# Reshaping an antibody's interface with an ArsR-type protein

The target is an HTH arsR-type domain-containing protein from Thermanaerothrix.

Target (residues written without a prefix): MNENSAFTDPYDSLAALFRALSHPARLAILEVLREGEACVCHIETLLGLRQAYVSQQLMLLRQSRLVSMRRQGWNVFYYISDPRVFEVLDQARAMLPAPLPPLPRTPASQCTCPKCRIAPQMQ

Starting Fv (heavy chain H: and light chain L:, each numbered sequentially): VH: EVQLVQSGAEVKKPGESLRISCKGSGYTFEFYFIEWVRQMPGKGLEWMGDIDPEHDDINYSPSFQGHVTISADKSISTAYLQWSSLKASDTAMYYCARLEDIEIRAMDYWGQGTLVTVSS VL: DIVMTQTPLSLPVTPGEPASISCKSSQSLLSKDNGKNYLTWYLQKPGQSPQLLIYWASNRASGVPDRFSGSGSGTDFTLKISRVEAEDVGVYYCQNNNEYPSTFGQGTKLEIK

Co-folded model of the target and the binder:
Amino acid sequence: MNENSAFTDPYDSLAALFRALSHPARLAILEVLREGEACVCHIETLLGLRQAYVSQQLMLLRQSRLVSMRRQGWNVFYYISDPRVFEVLDQARAMLPAPLPPLPRTPASQCTCPKCRIAPQMQ
Amino acid sequence: EVQLVQSGAEVKKPGESLRISCKGSGYTFEFYFIEWVRQMPGKGLEWMGDIDPEHDDINYSPSFQGHVTISADKSISTAYLQWSSLKASDTAMYYCARLEDIEIRAMDYWGQGTLVTVSS
Amino acid sequence: DIVMTQTPLSLPVTPGEPASISCKSSQSLLSKDNGKNYLTWYLQKPGQSPQLLIYWASNRASGVPDRFSGSGSGTDFTLKISRVEAEDVGVYYCQNNNEYPSTFGQGTKLEIK
């Protein structure tokens, strides 16, 4: 028997979801992806984070099934696989005493990532 | 620890079918591409193709398109390389390897190789 | 397809001395998207599977001794071993992963003379 009682075992999956959300970099990445899919280089540029660190955080978000990816050649685009996560996050934001500042924005004309260079997928 | 374990050596005749396997352990299998590399006797390395096991998305080298089939079964953490009709020229060592990170694009862990010998 | 050309194909070296291997690609391996050179180096020791040495042209993989270094950009790349040891014998391959299909150089066989 693990340290958790059998009565609490059903909450393991819900706890894993919240562990995936309990990190500032992962929350910021989710906010970047709210606007649409992005490559690692776009996320690096917006958040000022290093590639290896962003990739590590994306892997953790994939393990929680919140983020997935697709490829086009060697270009990889990450996207939100369960947008209901934002309903959770938006309610959690409402519990804070002050609103969070908006993420930095990079104009499309200044970004060289595959998303901006190939032309945005508008929908 | 991360490991890729390939199926054992095969001796076959021309025209026979064959499927060799590559089982990953010590990591989340479907999150990493599996690469297949051929090495003919006394020759260098040749990239054959890869698979994203999460989405069953496959790329083939043009030299191998239509000659082999790459597949995976993520429920048992296994990738496959398959021929429907072997030729003597398929005699080679076949490696699987894990692509560490799509942003790095390097094969960080390799299987031990599967020697396939096709002779009459 | 991007053609990868290695020189020399055979490299006899006295132990303790430096070694240098050139790899040239027929097209640039510098990604327009992130500025990384998608050039990878592998070593295949006798009787073994290949092992990763260098990624992004110059980054050593985990566990690779610092006597190995990679350099170059675009189409011209170099792997250097500052002091060759007996365990360094084998065949060194460069690989293109900037565009599909991925392609390998012919290999450079490093031997102790």

Every structure and effect on binding described here is a computed prediction, not a measurement.

## CDR-L3, CDR-H3 and the Trp74 loop

The starting design is the first template. The first mutant has lysine in place of L:Tyr100, a CDR-L3 residue that hydrogen-bonds to Arg71 and rests against Gly73 and Trp74. The change is predicted to weaken binding.

Lysine keeps only the Trp74 contact, and the binder shifts. Arg71 trades its salt bridge with H:Asp50 for bridges with H:Asp52 and H:Asp101, while H:Phe31 loses its backbone hydrogen bond to Arg62 and H:Phe33 leaves Met69. In this template, the rearrangement probably costs more than it returns.

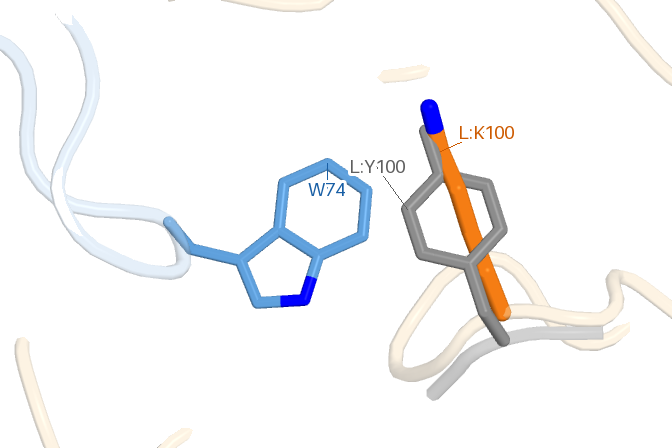
Lysine (orange) in place of L:Tyr100 (gray) beside the target's Trp74 (blue), with the old binder laid onto the new pose. Dashes in these pictures mark polar contacts in a single prediction; the discussion ignores those that don't recur across predictions.

The next mutant combines serine in place of H:Glu54, glutamine in place of H:Glu103 and isoleucine in place of H:Arg105. H:Glu54 forms salt bridges with Arg62 and Arg65, H:Glu103 touches Val40 and Gln51, and H:Arg105 lies against Trp74 and hydrogen-bonds to its backbone. Predicted affinity falls sharply.

No reliable pose emerges. Removing an acid that pairs with arginines is a plausible cost, but the changes cannot be judged separately.

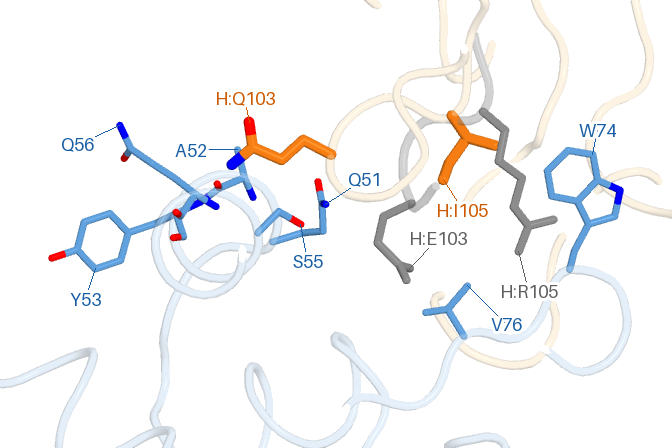
Glutamine in place of H:Glu103 and isoleucine in place of H:Arg105, laid onto the template's pose near Gln51, Trp74 and Val76.

H:Leu99, in CDR-H3, only grazes Trp74. With asparagine in its place, the binder likely ranks below the template.

Its position on the target becomes uncertain. Leucine may support the loop in a way that a polar amide cannot.

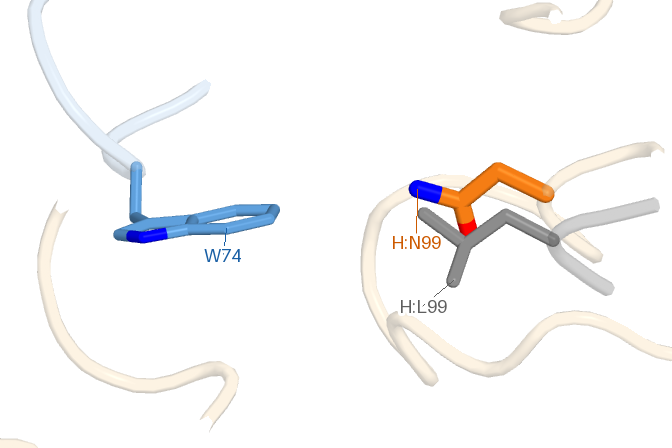
Asparagine in place of H:Leu99, shown with Trp74.

Further along the loop comes serine in place of H:Ile104, which has no lasting contact with the target. Against the template, this mutant is predicted to bind worse.

Serine makes no steady contact either, yet H:Phe33 loses Met69, H:Asp50 loses Arg71 and H:His55 loses its hydrogen bond to Ser68. The isoleucine may help position the surrounding loops.

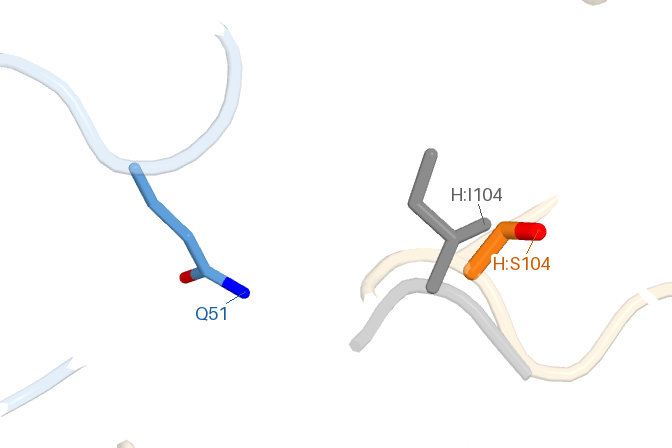
Serine in place of H:Ile104, shown with Gln51.

Another mutant has asparagine in place of L:Tyr100, the neighbor of Arg71, Gly73 and Trp74. Modelled engagement of the target wanes.

Asparagine touches and hydrogen-bonds to Trp74 but gives up Arg71 and Gly73. It may be too short to span this stretch.

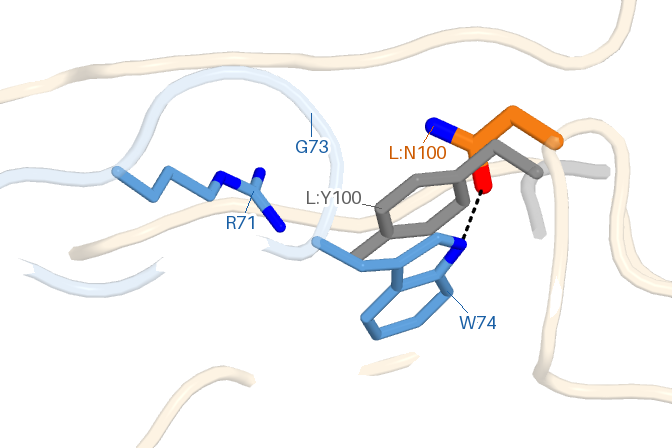
Asparagine in place of L:Tyr100, with Arg71, Gly73 and Trp74.

## CDR-H1 and the target's arginines

In CDR-H1, H:Phe33 packs against the strand residues Met69 and Arg71. Isoleucine in its place is predicted to strengthen binding, and this mutant becomes the template.

Isoleucine keeps Arg71 and releases Met69. The contacts alone do not explain the gain, though a smaller hydrophobic group may fit more comfortably against the strand.

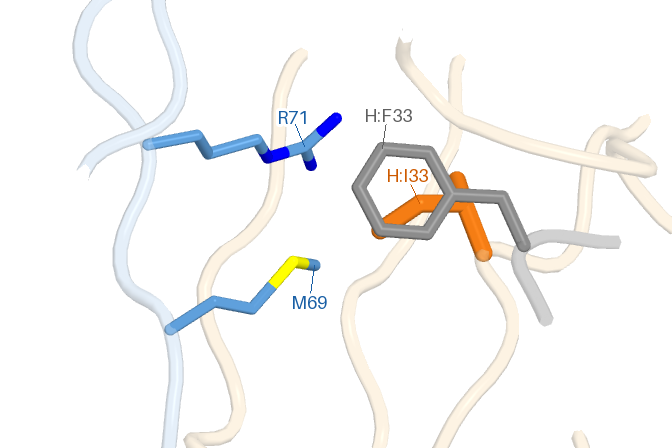
Isoleucine in place of H:Phe33, with Met69 and Arg71.

The binder next receives tryptophan in place of H:Phe31, leucine in place of H:Ile33 and glycine in place of L:Asn97. H:Phe31 covers Met59, Arg62, Gln63 and Arg65, H:Ile33 touches Arg71, and L:Asn97 touches Trp74. Expected affinity drops steeply.

The prediction settles on no dependable pose. Disturbing several patches together may be too much, but no single change can be blamed.

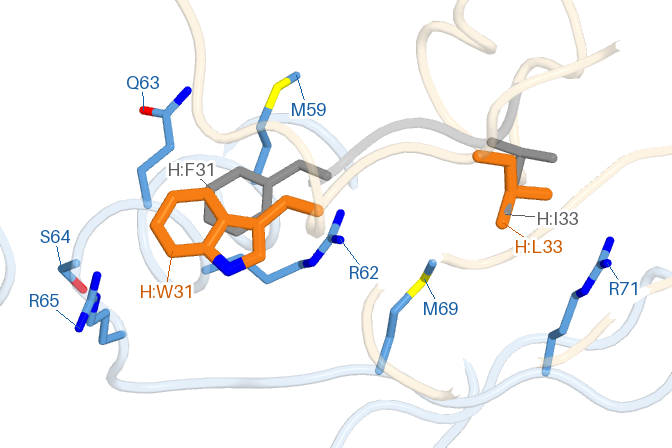
Tryptophan in place of H:Phe31 and leucine in place of H:Ile33, with Met59, Arg62, Met69 and Arg71.

Another mutant has tyrosine in place of H:Phe31, glycine in place of H:Asp57 and lysine in place of H:Arg105. These positions respectively cover the patch around Arg62, hold Arg71 through a salt bridge and a backbone hydrogen bond, and lean on Trp74. The binder likely ranks far below the template.

Its pose is unresolved. Glycine cannot supply the salt bridge, which is one possible cause among several.

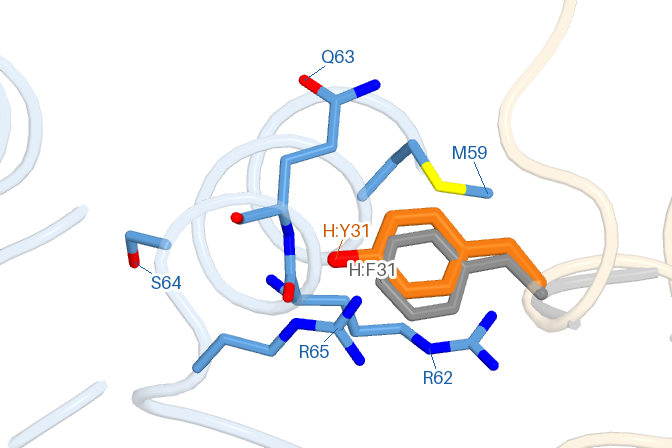
Tyrosine in place of H:Phe31, laid onto the template's pose beside Met59, Arg62, Gln63 and Arg65.

Next come aspartate in place of H:Asn59, lysine in place of H:Arg105 and arginine in place of L:Tyr100. H:Asn59 brushes Arg71, H:Arg105 touches Trp74, and L:Tyr100 meets both, along with Gly73. Compared with the template, predicted binding is much worse.

Again there is no trustworthy pose. Every mutant that replaces H:Arg105 fares badly, hinting that its flat guanidinium group suits the tryptophan ring, but each also carries other changes.

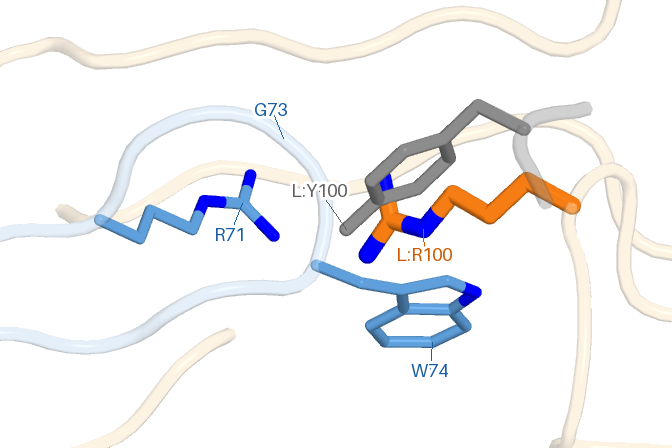
Arginine in place of L:Tyr100, with Arg71, Gly73 and Trp74.

## CDR-H3 and the light-chain loops

H:Asp101 hydrogen-bonds to Gln51 and Ser55 in the starting design, but only skims Ser55 in the current template. With serine in its place, modelled engagement stays about the same, and the template is kept.

Serine finds no steady partner, and H:Tyr32 loses Met59. The aspartate apparently contributes little here.

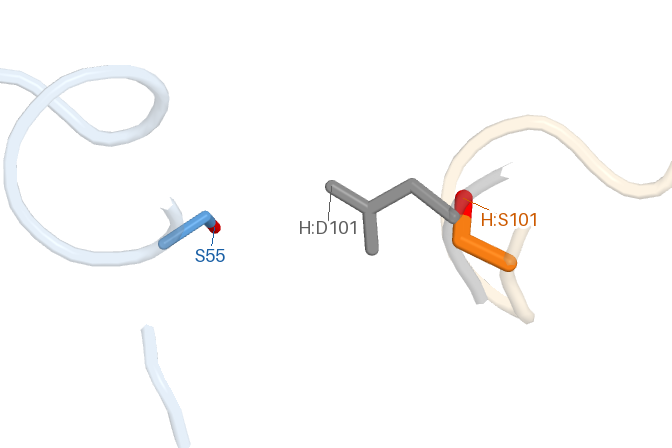
Serine in place of H:Asp101, shown with Ser55.

Lysine in place of L:Tyr100 now returns on the template carrying H:Ile33, where tyrosine still contacts Arg71, Gly73 and Trp74. The change is predicted to strengthen binding and is carried forward.

This time lysine lies along both Gly73 and Trp74, despite bringing its positive charge near Arg71. L:Glu99 gains a backbone hydrogen bond to Trp74, while H:Ile102 loses contact with that residue. The templates differ only at H:33, so isoleucine there probably lets lysine settle in without displacing the binder. A change's value can depend on the rest of the design.

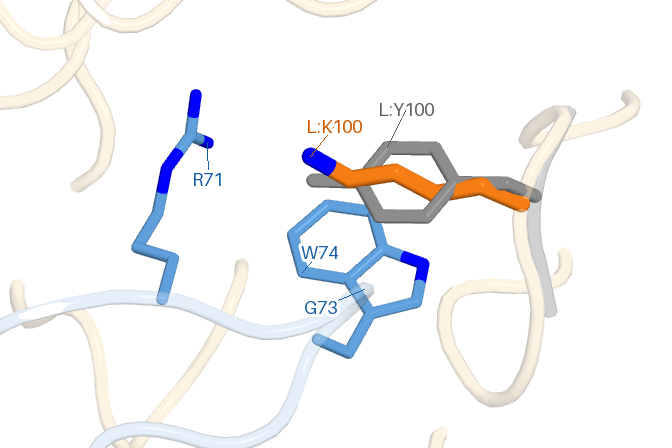
Lysine in place of L:Tyr100, with Arg71, Gly73 and Trp74.

The following mutant has isoleucine in place of H:Phe29, alanine in place of H:Asp108 and lysine in place of L:Asn34. Neither heavy-chain residue steadily touches the target, and L:Asn34, in CDR-L1, just reaches Cys41. Predicted affinity rises, and all three changes enter the template.

L:Lys34 hydrogen-bonds to Asn75, H:Asp52 gains Met69, and L:Asp33 gains Cys111. Lysine's longer reach is a tempting explanation, but the heavy-chain changes, though still out of contact, could help by adjusting their loops.

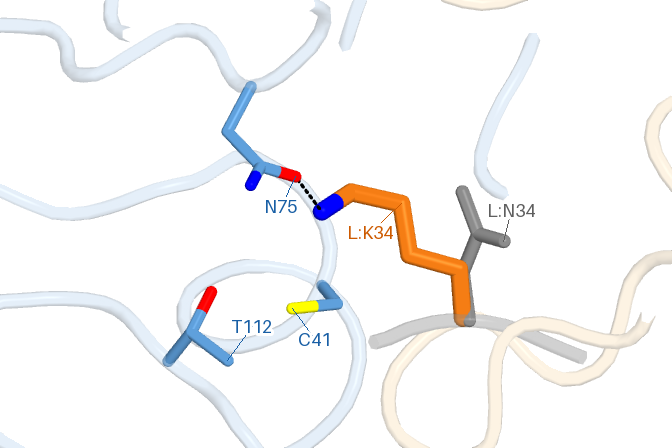
Lysine in place of L:Asn34, with Cys41, Asn75 and Thr112.

The next changes are asparagine in place of H:Asp57, aspartate in place of H:Glu103 and valine in place of L:Asp33. H:Asp57 pairs with Arg71, H:Glu103 touches Val40, and L:Asp33 rests on Cys111 and hydrogen-bonds to Thr112. The binder likely ranks far below the template.

No convincing pose remains. Asparagine lacks the charge for a salt bridge, aspartate shortens the reach toward Val40, and valine's side chain cannot hydrogen-bond. Any of these could contribute.

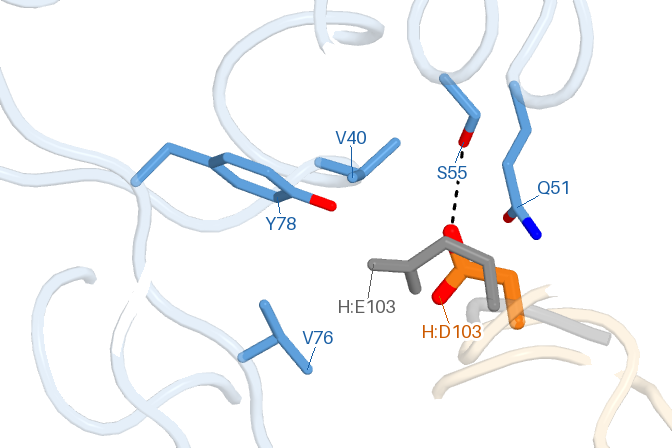
Aspartate in place of H:Glu103, with Val40, Gln51, Ser55, Val76 and Tyr78.

## The surface around Met59 and Met69

In CDR-H2, H:Asp52 sits against Met69. With tryptophan in its place, predicted binding is far worse than the template's.

The ring spreads over Met69, Arg70 and Arg71. H:Asp57 adds packing against Arg71 and H:Arg105 hydrogen-bonds to the Trp74 backbone, while H:Phe31 loses Met59. Broader contact need not mean a better fit: the ring may crowd the strand, and it removes a negative charge from a basic surface.

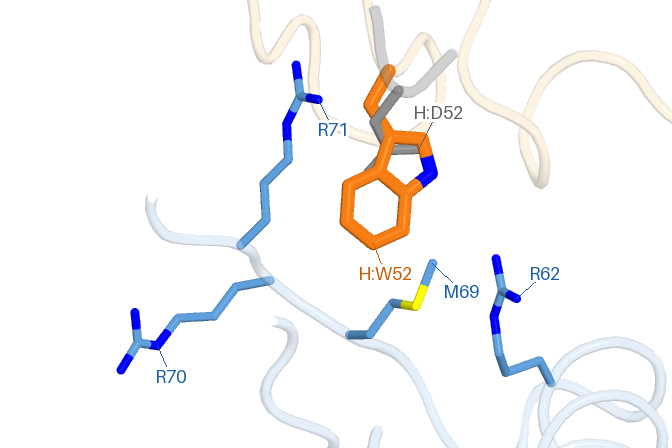
Tryptophan in place of H:Asp52, with Arg62, Met69, Arg70 and Arg71.

Tryptophan in place of H:Phe31 is now tried alone, where phenylalanine covers Met59, Arg62 and Gln63 and forms a backbone hydrogen bond to Arg62. Modelled engagement is essentially unchanged, so the template stays.

Tryptophan preserves these contacts and adds Arg65, while H:Asp52 loses Met69. The site seems to accept either ring. This suggests that tryptophan alone does not account for the earlier combined mutant's poor result, although that template was different.

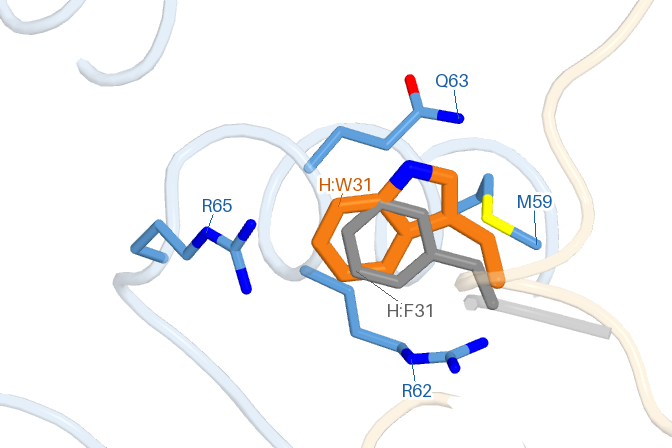
Tryptophan in place of H:Phe31, with Met59, Arg62, Gln63 and Arg65.

## The whole interface

The best design carries H:Ile29, H:Ile33, H:Ala108, L:Lys34 and L:Lys100. It is predicted to bind far better than the starting design, with moderate confidence in the interface.

Final sequence: VH: EVQLVQSGAEVKKPGESLRISCKGSGYTIEFYIIEWVRQMPGKGLEWMGDIDPEHDDINYSPSFQGHVTISADKSISTAYLQWSSLKASDTAMYYCARLEDIEIRAMAYWGQGTLVTVSS VL: DIVMTQTPLSLPVTPGEPASISCKSSQSLLSKDKGKNYLTWYLQKPGQSPQLLIYWASNRASGVPDRFSGSGSGTDFTLKISRVEAEDVGVYYCQNNNEKPSTFGQGTKLEIK

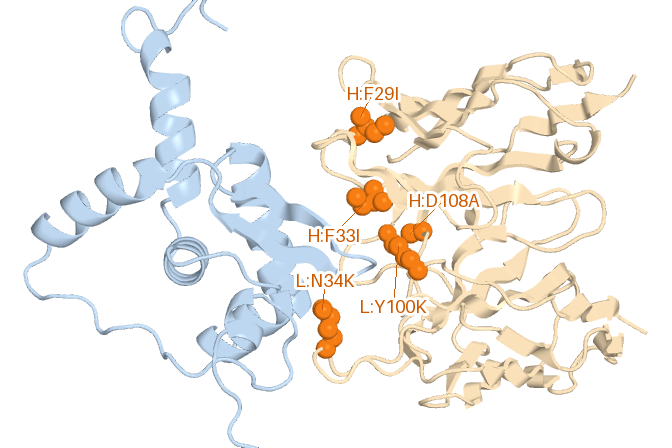
The final complex, with the target pale blue, the binder pale orange and side chains that differ from the start as orange spheres.

The predictions favor acids facing the target's arginines: H:Glu30 at Arg65, H:Glu54 at Arg62, and H:Asp50 and H:Asp57 at Arg71. Beside them belong an aromatic ring at H:31 over Met59, isoleucine rather than phenylalanine at H:33, and H:His55 hydrogen-bonding to Ser68 and the Met69 backbone.

Around Trp74, they favor keeping H:Leu99, H:Arg105 and L:Asn97, with lysine at L:100 provided H:Ile33 is present. L:Lys34 and L:Asp33 supply hydrogen bonds to Asn75 and Thr112, though neither is tested alone.

They disfavor a bulky ring at H:52, asparagine at L:100, small polar replacements for H:Leu99 or H:Ile104, and replacing several established contact residues at once.